# Reading the interface between a minibinder and a Streptomyces activator domain protein

The target was a bacterial transcriptional activator domain-containing protein from Streptomyces, and the sequence used may represent a single domain of it. The binding site was mostly helical, with a short stretch of loop at one end.

Target sequence: MSRPAQVLALLGVLDEAVGAQRSTDAAVAACGDPGPLPASAAQDCGRVSSTVHRLRTRLRELPLTEGDLREIRTRAERLLAYDQWMVRQSLDLAFAVQRSSRIEAARLQLNGLGRPADELRRLRDALREGVLREYDEAASPSSS

Starting minibinder, 63 residues: MYYEQVETIVVEGRTITYLLTHDEDNDEFFVRFIVNRKSYKHRLARDFTEADVEALIREAIHQ

Predicted starting complex, target first:
Amino acid sequence: MSRPAQVLALLGVLDEAVGAQRSTDAAVAACGDPGPLPASAAQDCGRVSSTVHRLRTRLRELPLTEGDLREIRTRAERLLAYDQWMVRQSLDLAFAVQRSSRIEAARLQLNGLGRPADELRRLRDALREGVLREYDEAASPSSS
Amino acid sequence: MYYEQVETIVVEGRTITYLLTHDEDNDEFFVRFIVNRKSYKHRLARDFTEADVEALIREAIHQ
């Protein structure tokens, strides 16, 4: 696979991953709020878990040969792994009958995705900016 | 890596929400649900079906 094809494929997965962050953030945050868990929260967490898992699988299966693209994939994988871990903590709370102090402490840390979601967006934006720069250079044959 | 799926099923007139987890690293499947204010977790065979989940929920209803 050529470098342009690898960049487009990686960017496509990152775009979808960024697009999934808002719903994932909302589902996790709902489980962290004090008071009764919303009736749909477990179903929302299940949907976002499936989405994140599919994206992680697609990301790992990308046939990347370029070292910088592999580094971006590694960082994106870590951020999506964090998403899935947070969703798993949320599901553990949704299926708990009794709340111990340890479980409540874990719940209080469920206030959305935070900085990892921002980092994922910045990673996608940086890759996209590099594509735009390379396109501009190719359209300018007399560069220097 | 974990795969989680949340489903609903009707057993003896009750709508039960259950969580399926696939631990891909260990190739293990689990189901979790709450019935009669008790939480259950069971290991499932790799070739499990929805009927296996229903049977576990029905068993829990009658405990």

Nothing was measured at the bench: all structures and all effects on binding were computed.

One helical stretch of the target ran from A42, Q43 and G46 through S49 and S50 to H53, R56 and R60. Another presented Q84, R88, L91, D92 and F95, and led into the loop residues A96 and V97. The binder laid its N-terminus and first strand along these helices, with further contacts from its other strands and a loop. Each mutant below was compared with the parent sequence, meaning the best design at that point.

## 1. S39I

S39I was predicted to be severely damaging. In the parent sequence, this serine on the binder's fourth strand hydrogen-bonded to the backbone of target F95. An isoleucine side chain is bulkier and cannot make that bond, which may be why the mutant could not be placed reliably on the target.

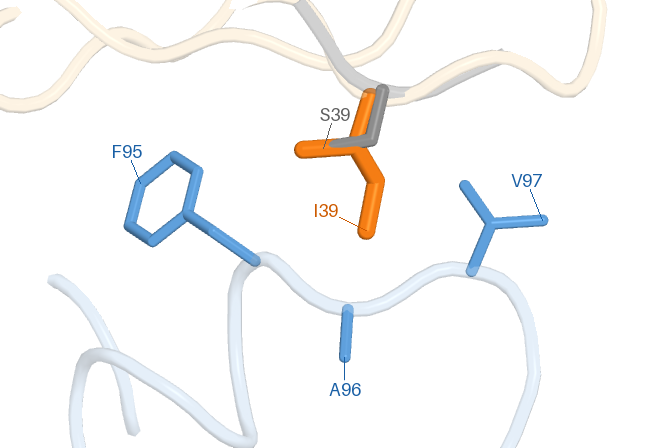
S39I overlaid on the parent's pose near target F95, A96 and V97, with the old side chain in gray, the new one in orange and target residues in blue. Here and below, any dashes link polar atoms that lie close in one sampled model; the discussion ignores those that don't recur across predictions.

## 2. Y2I/E24I

The double mutant Y2I/E24I ranked worse than the parent sequence. Binder Y2, on the first strand, had rested against target R88 and bonded through its backbone to Q84, while the binder's loop residue E24 had hydrogen-bonded to target H53. The mutant's binding mode was uncertain. Losing either the aromatic ring or the carboxylate could have been responsible.

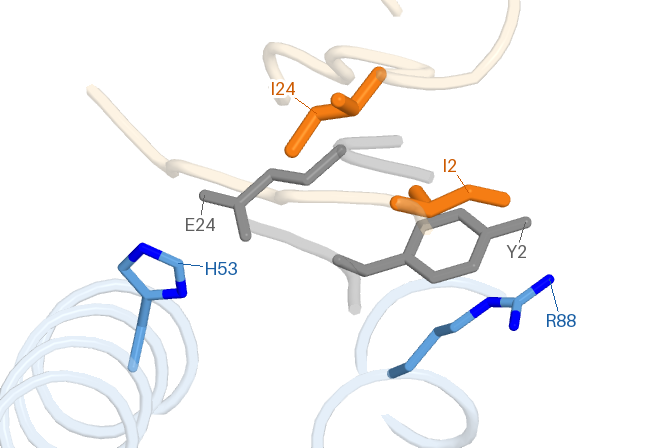
Y2I/E24I, shown with target H53 and R88.

## 3. T8Y

T8Y was expected to give a much weaker binder. The threonine, on the first strand, had only grazed target Q43, yet with tyrosine no dependable complex emerged. So slight a contact does not explain the result, though the large ring may have lacked room.

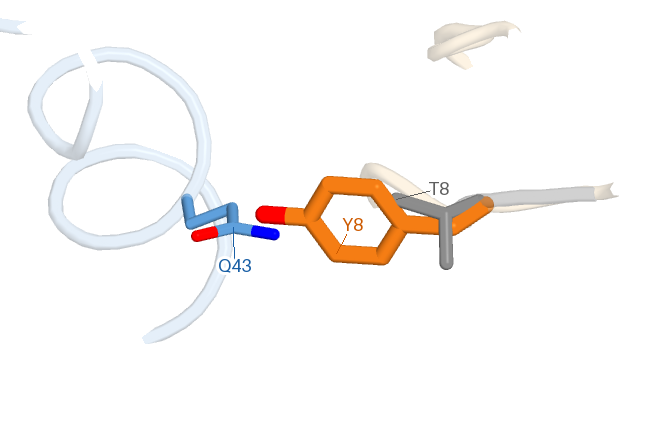
T8Y superimposed on the parent's pose beside target Q43.

## 4. V6I

V6I was computed to be highly unfavorable. Binder V6 had nestled against target A42, Q43 and G46, where alanine and glycine let a strand approach the helix closely. Isoleucine adds just one methylene group, but it left the binder's placement in doubt, suggesting a fit with little space to spare.

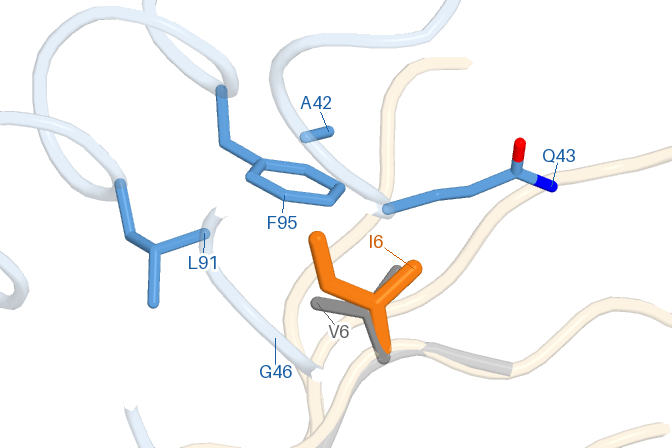
V6I laid onto the parent's pose among target A42, Q43, G46, L91 and F95.

## 5. Y3H

Y3H was predicted to strengthen binding, and the mutant became the parent sequence. Histidine lay against target H53 as tyrosine had, and the neighboring binder residue E4 gained a backbone hydrogen bond to target S50. The smaller ring may have let the first strand settle better against the helix while preserving its packing.

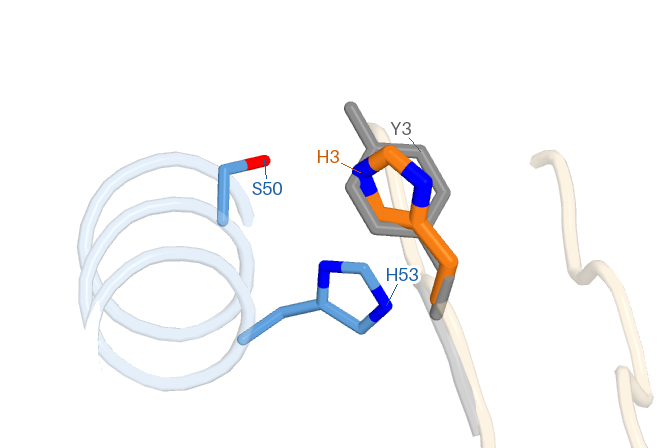
Y3H, shown with target S50 and H53.

## 6. M1K

M1K ranked worse and was not kept. The binder's N-terminal methionine had packed against target H53, R56 and R60, whereas lysine found no lasting contact. Both side chains are long and flexible, but lysine carries a positive charge, which the arginines probably repelled.

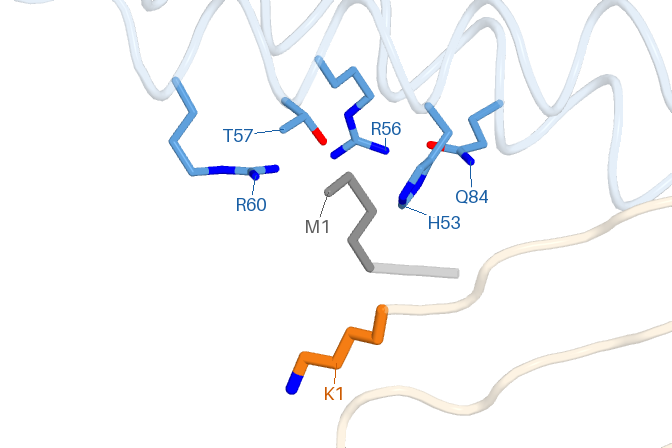
M1K, shown with target H53, R56, T57, R60 and Q84.

## 7. Q5H

The Q5H edit was predicted to weaken binding. Glutamine and histidine alike only brushed target S50 from this first-strand position, so the contacts offer no explanation for the difference.

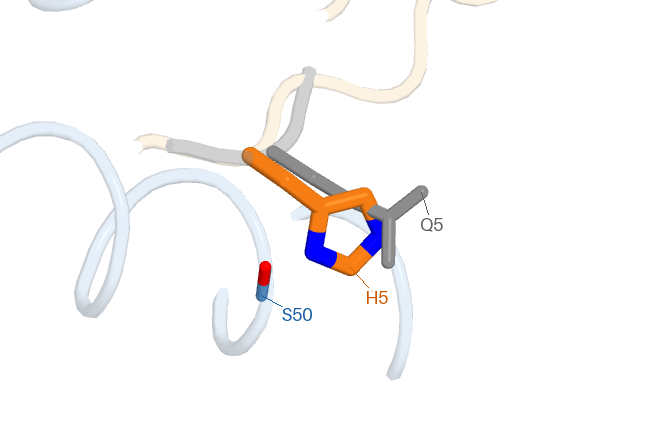
Q5H beside target S50.

## 8. E4T

With E4T, the design ranked far worse. Binder E4 had hydrogen-bonded to target S49, made a backbone bond to S50 and leaned on R88 and L91. The threonine mutant had no trustworthy bound arrangement. Being short, branched and neutral, threonine may have neither reproduced that packing nor complemented the arginine's charge.

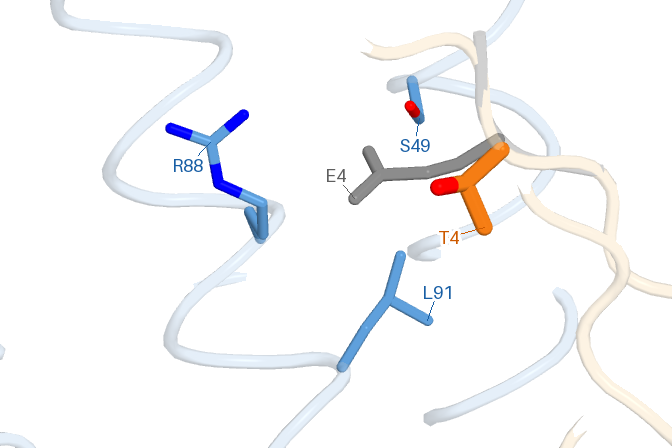
E4T overlaid on the parent's pose with target S49, R88 and L91.

## 9. H3N/R32V

Together, H3N/R32V were predicted to be very damaging. Binder H3 had packed against target H53. Binder R32, on the third strand, had formed a salt bridge with target D92, and had both touched F95 and hydrogen-bonded to its backbone. The mutant could not be positioned with confidence. Valine cannot replace arginine's polar interactions, which is a plausible cause, but the histidine ring was removed at the same time and the effects cannot be separated.

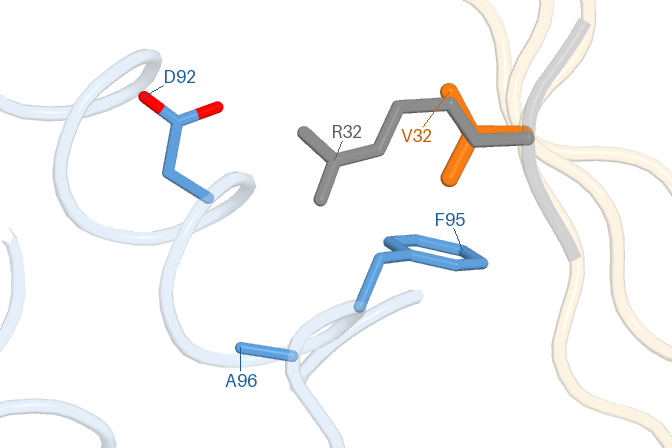
The R32V edit laid onto the parent's pose near target D92, F95 and A96.

## 10. T17Q

T17Q was computed to be favorable and joined Y3H in the parent sequence. This second-strand residue packed against target F95 both before and after the edit, while binder E4 lost its hydrogen bond to target S49. The longer glutamine may have lain more comfortably against the phenyl ring, although the contacts alone do not account for the gain.

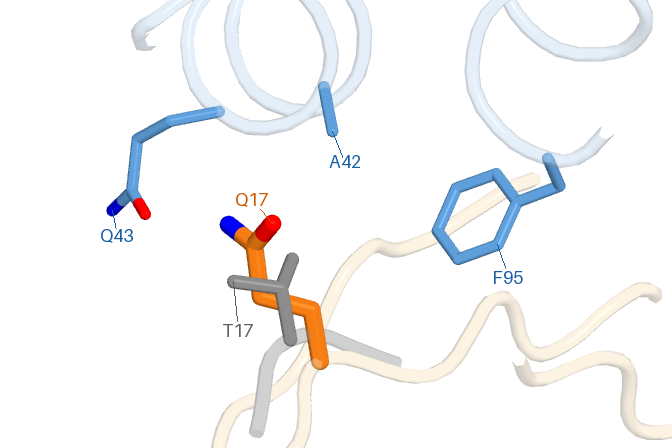
T17Q, shown with target A42, Q43 and F95.

## 11. E24K

The E24K mutant was expected to be a far weaker binder. Lysine kept both the hydrogen bond and the packing with target H53. Elsewhere, binder E4 regained its bond to target S49 but lost contact with R88. Charge reversal is a likelier explanation than these small shifts, since target H53 sits near R56 and R60, in a patch that should favor an acid over a base. Similar contacts can conceal quite different electrostatics.

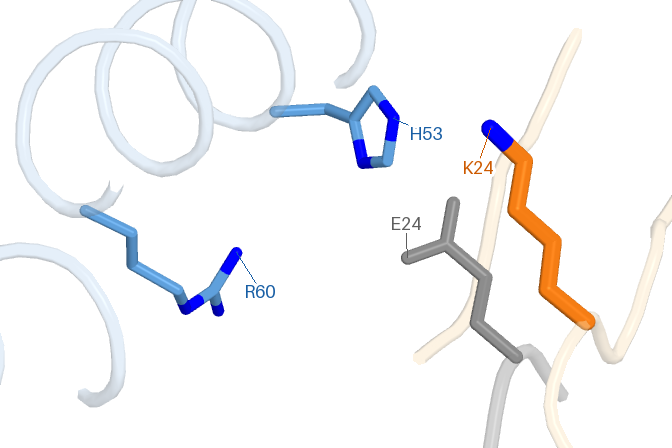
E24K, shown with target H53 and R60.

## 12. E4Y

E4Y was computed to be unfavorable. Tyrosine retained glutamate's packing against target R88 and L91 and also reached S49. Binder H3 gained a hydrogen bond to target S50, but binder Y2 came away from R88. The new contacts apparently did not repay that loss or the removal of a negative charge beside the arginine.

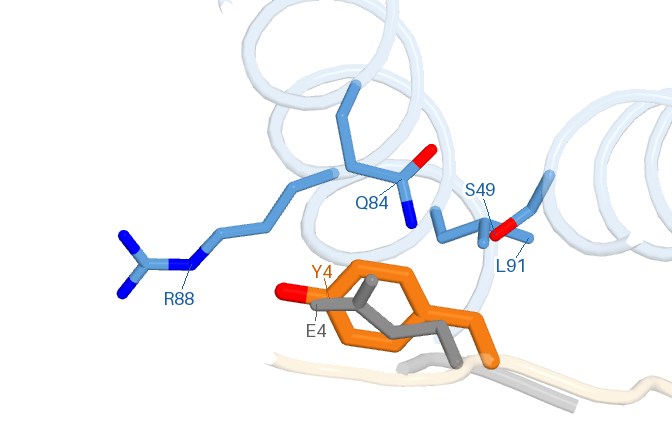
E4Y among target S49, Q84, R88 and L91.

## 13. L19E/E24F

L19E/E24F ranked far worse than the parent sequence. Binder L19, on the second strand, had covered the hydrophobic target residues L91 and F95, and binder E24 had bonded to target H53. No convincing complex was obtained for the mutant. One edit put a charge where the target is nonpolar, and the other removed a charge where it is polar. Either or both could have caused the drop.

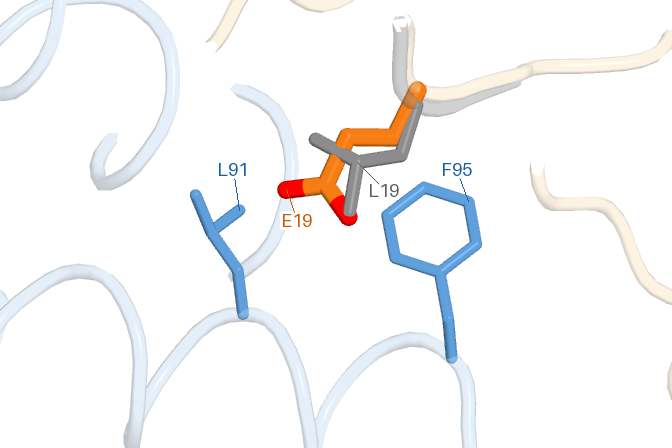
The L19E edit superimposed on the parent's pose with target L91 and F95.

## 14. V6F

V6F was predicted to weaken binding greatly. In this parent sequence, the valine sat against target A42, G46 and F95, and phenylalanine left the binder without a well-defined position. Isoleucine had fared similarly in mutant 4. Since both replacements are hydrophobic and larger than valine, size was the likely obstacle.

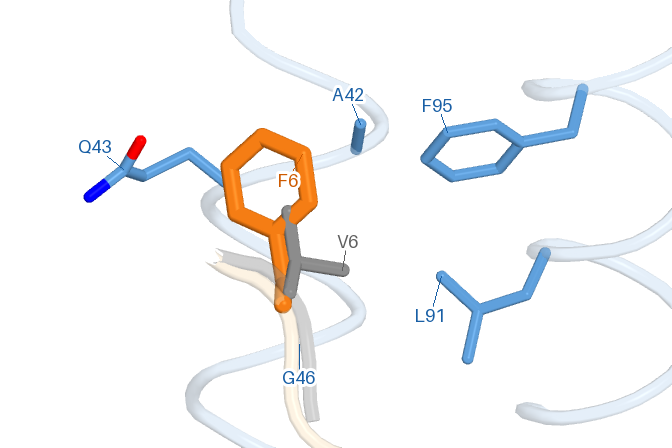
V6F overlaid on the parent's pose among target A42, Q43, G46, L91 and F95.

## 15. E4L/Y18E

The pair E4L/Y18E was predicted to be damaging. Leucine maintained the packing against target R88 and L91, and binder position 18, on the second strand, remained at the fringe of target F95. Binder Y2 gained a hydrogen bond to target R88, binder V6 traded target F95 for L91, and binder R32 came to rest against F95. The loss of the acid at position 4 would fit the earlier results, but Y18E may also have contributed.

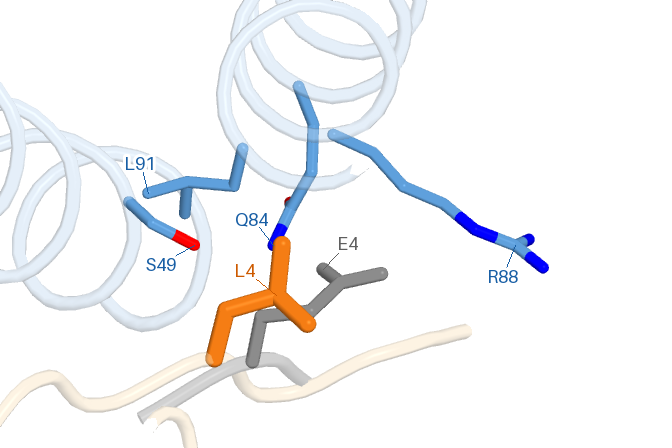
The E4L edit, shown with target S49, Q84, R88 and L91.

## 16. E4H

E4H ranked worse. Histidine stayed in contact with target R88 and L91 and added a backbone hydrogen bond to S50. Like threonine, tyrosine and leucine, however, it offered the arginine no negative charge, which suggests that packing alone was not enough here.

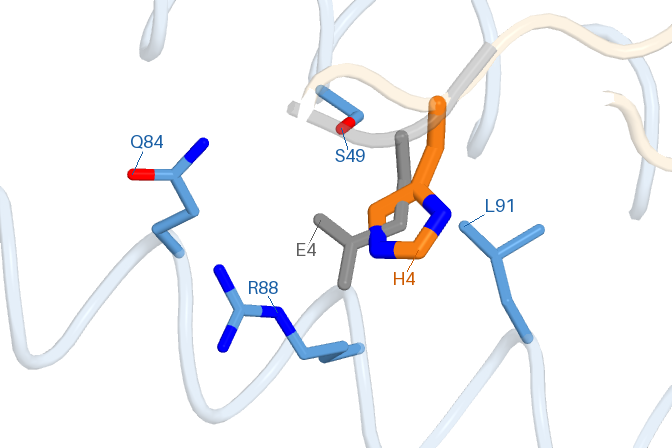
E4H among target S49, Q84, R88 and L91.

## 17. E4D/E7K

E4D/E7K was predicted to be advantageous, and both edits were kept. Aspartate preserved the packing against target R88 and L91, formed a salt bridge with R88 and made a backbone hydrogen bond to S49. Binder position 7 had no persistent contact as either glutamate or lysine. The shorter acid may have placed its charge better, but neither edit was tested alone, so an indirect contribution from E7K remains possible.

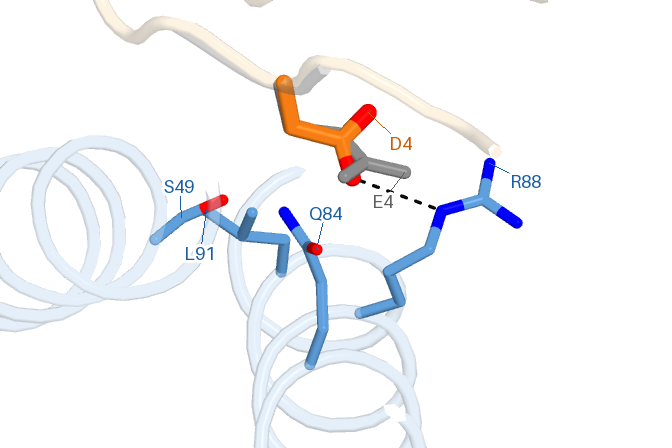
The E4D edit, shown with target S49, Q84, R88 and L91.

## The resulting design

Mutant 17 was the best of the series. It carried Y3H/E4D/E7K/T17Q, ranked far better than the starting design and had a confidently predicted interface.

Final sequence: MYHDQVKTIVVEGRTIQYLLTHDEDNDEFFVRFIVNRKSYKHRLARDFTEADVEALIREAIHQ

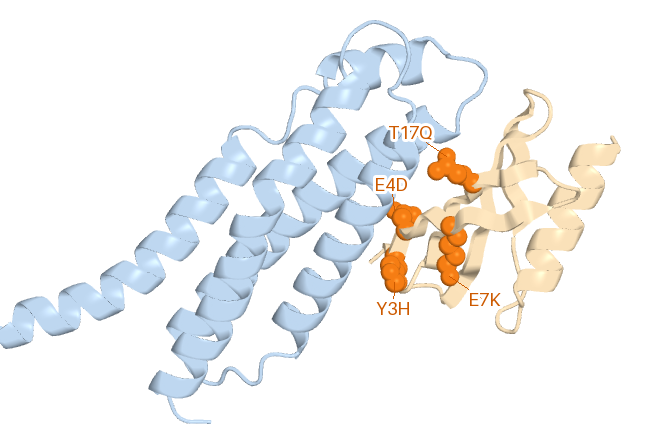
The whole final complex, with the target in pale blue, the binder in pale orange and the side chains that differ from the start as orange spheres.

## What this target wants from a binder

Along the binder's N-terminus and first strand, the predictions favored methionine over lysine at position 1, against target H53, R56 and R60, and histidine over tyrosine at position 3, beside H53. Binder Y2 and an acid at position 4 engaged target R88, with aspartate forming the salt bridge in the best design. Position 6 did best with a compact valine facing target A42 and G46.

Around target L91, F95 and V97, the favored design supplied hydrophobic packing from binder L19 and I34, although L19 was changed only in a pair and I34 never. Glutamine was preferred to threonine at position 17. Polar contacts bordered this patch, with binder R32 pairing with target D92 and binder S39 bonding to the backbone of target F95. Toward the other end of the site, glutamate at binder position 24 was the preferred partner for target H53.

The predictions argued against extra bulk at binder positions 6 and 8, histidine at 5, positive charge at 1 or 24, loss of the acid at 4 and a bulky nonpolar residue at 39. Less directly, the paired edits cautioned against putting a charge at position 19 or giving up the arginine at position 32.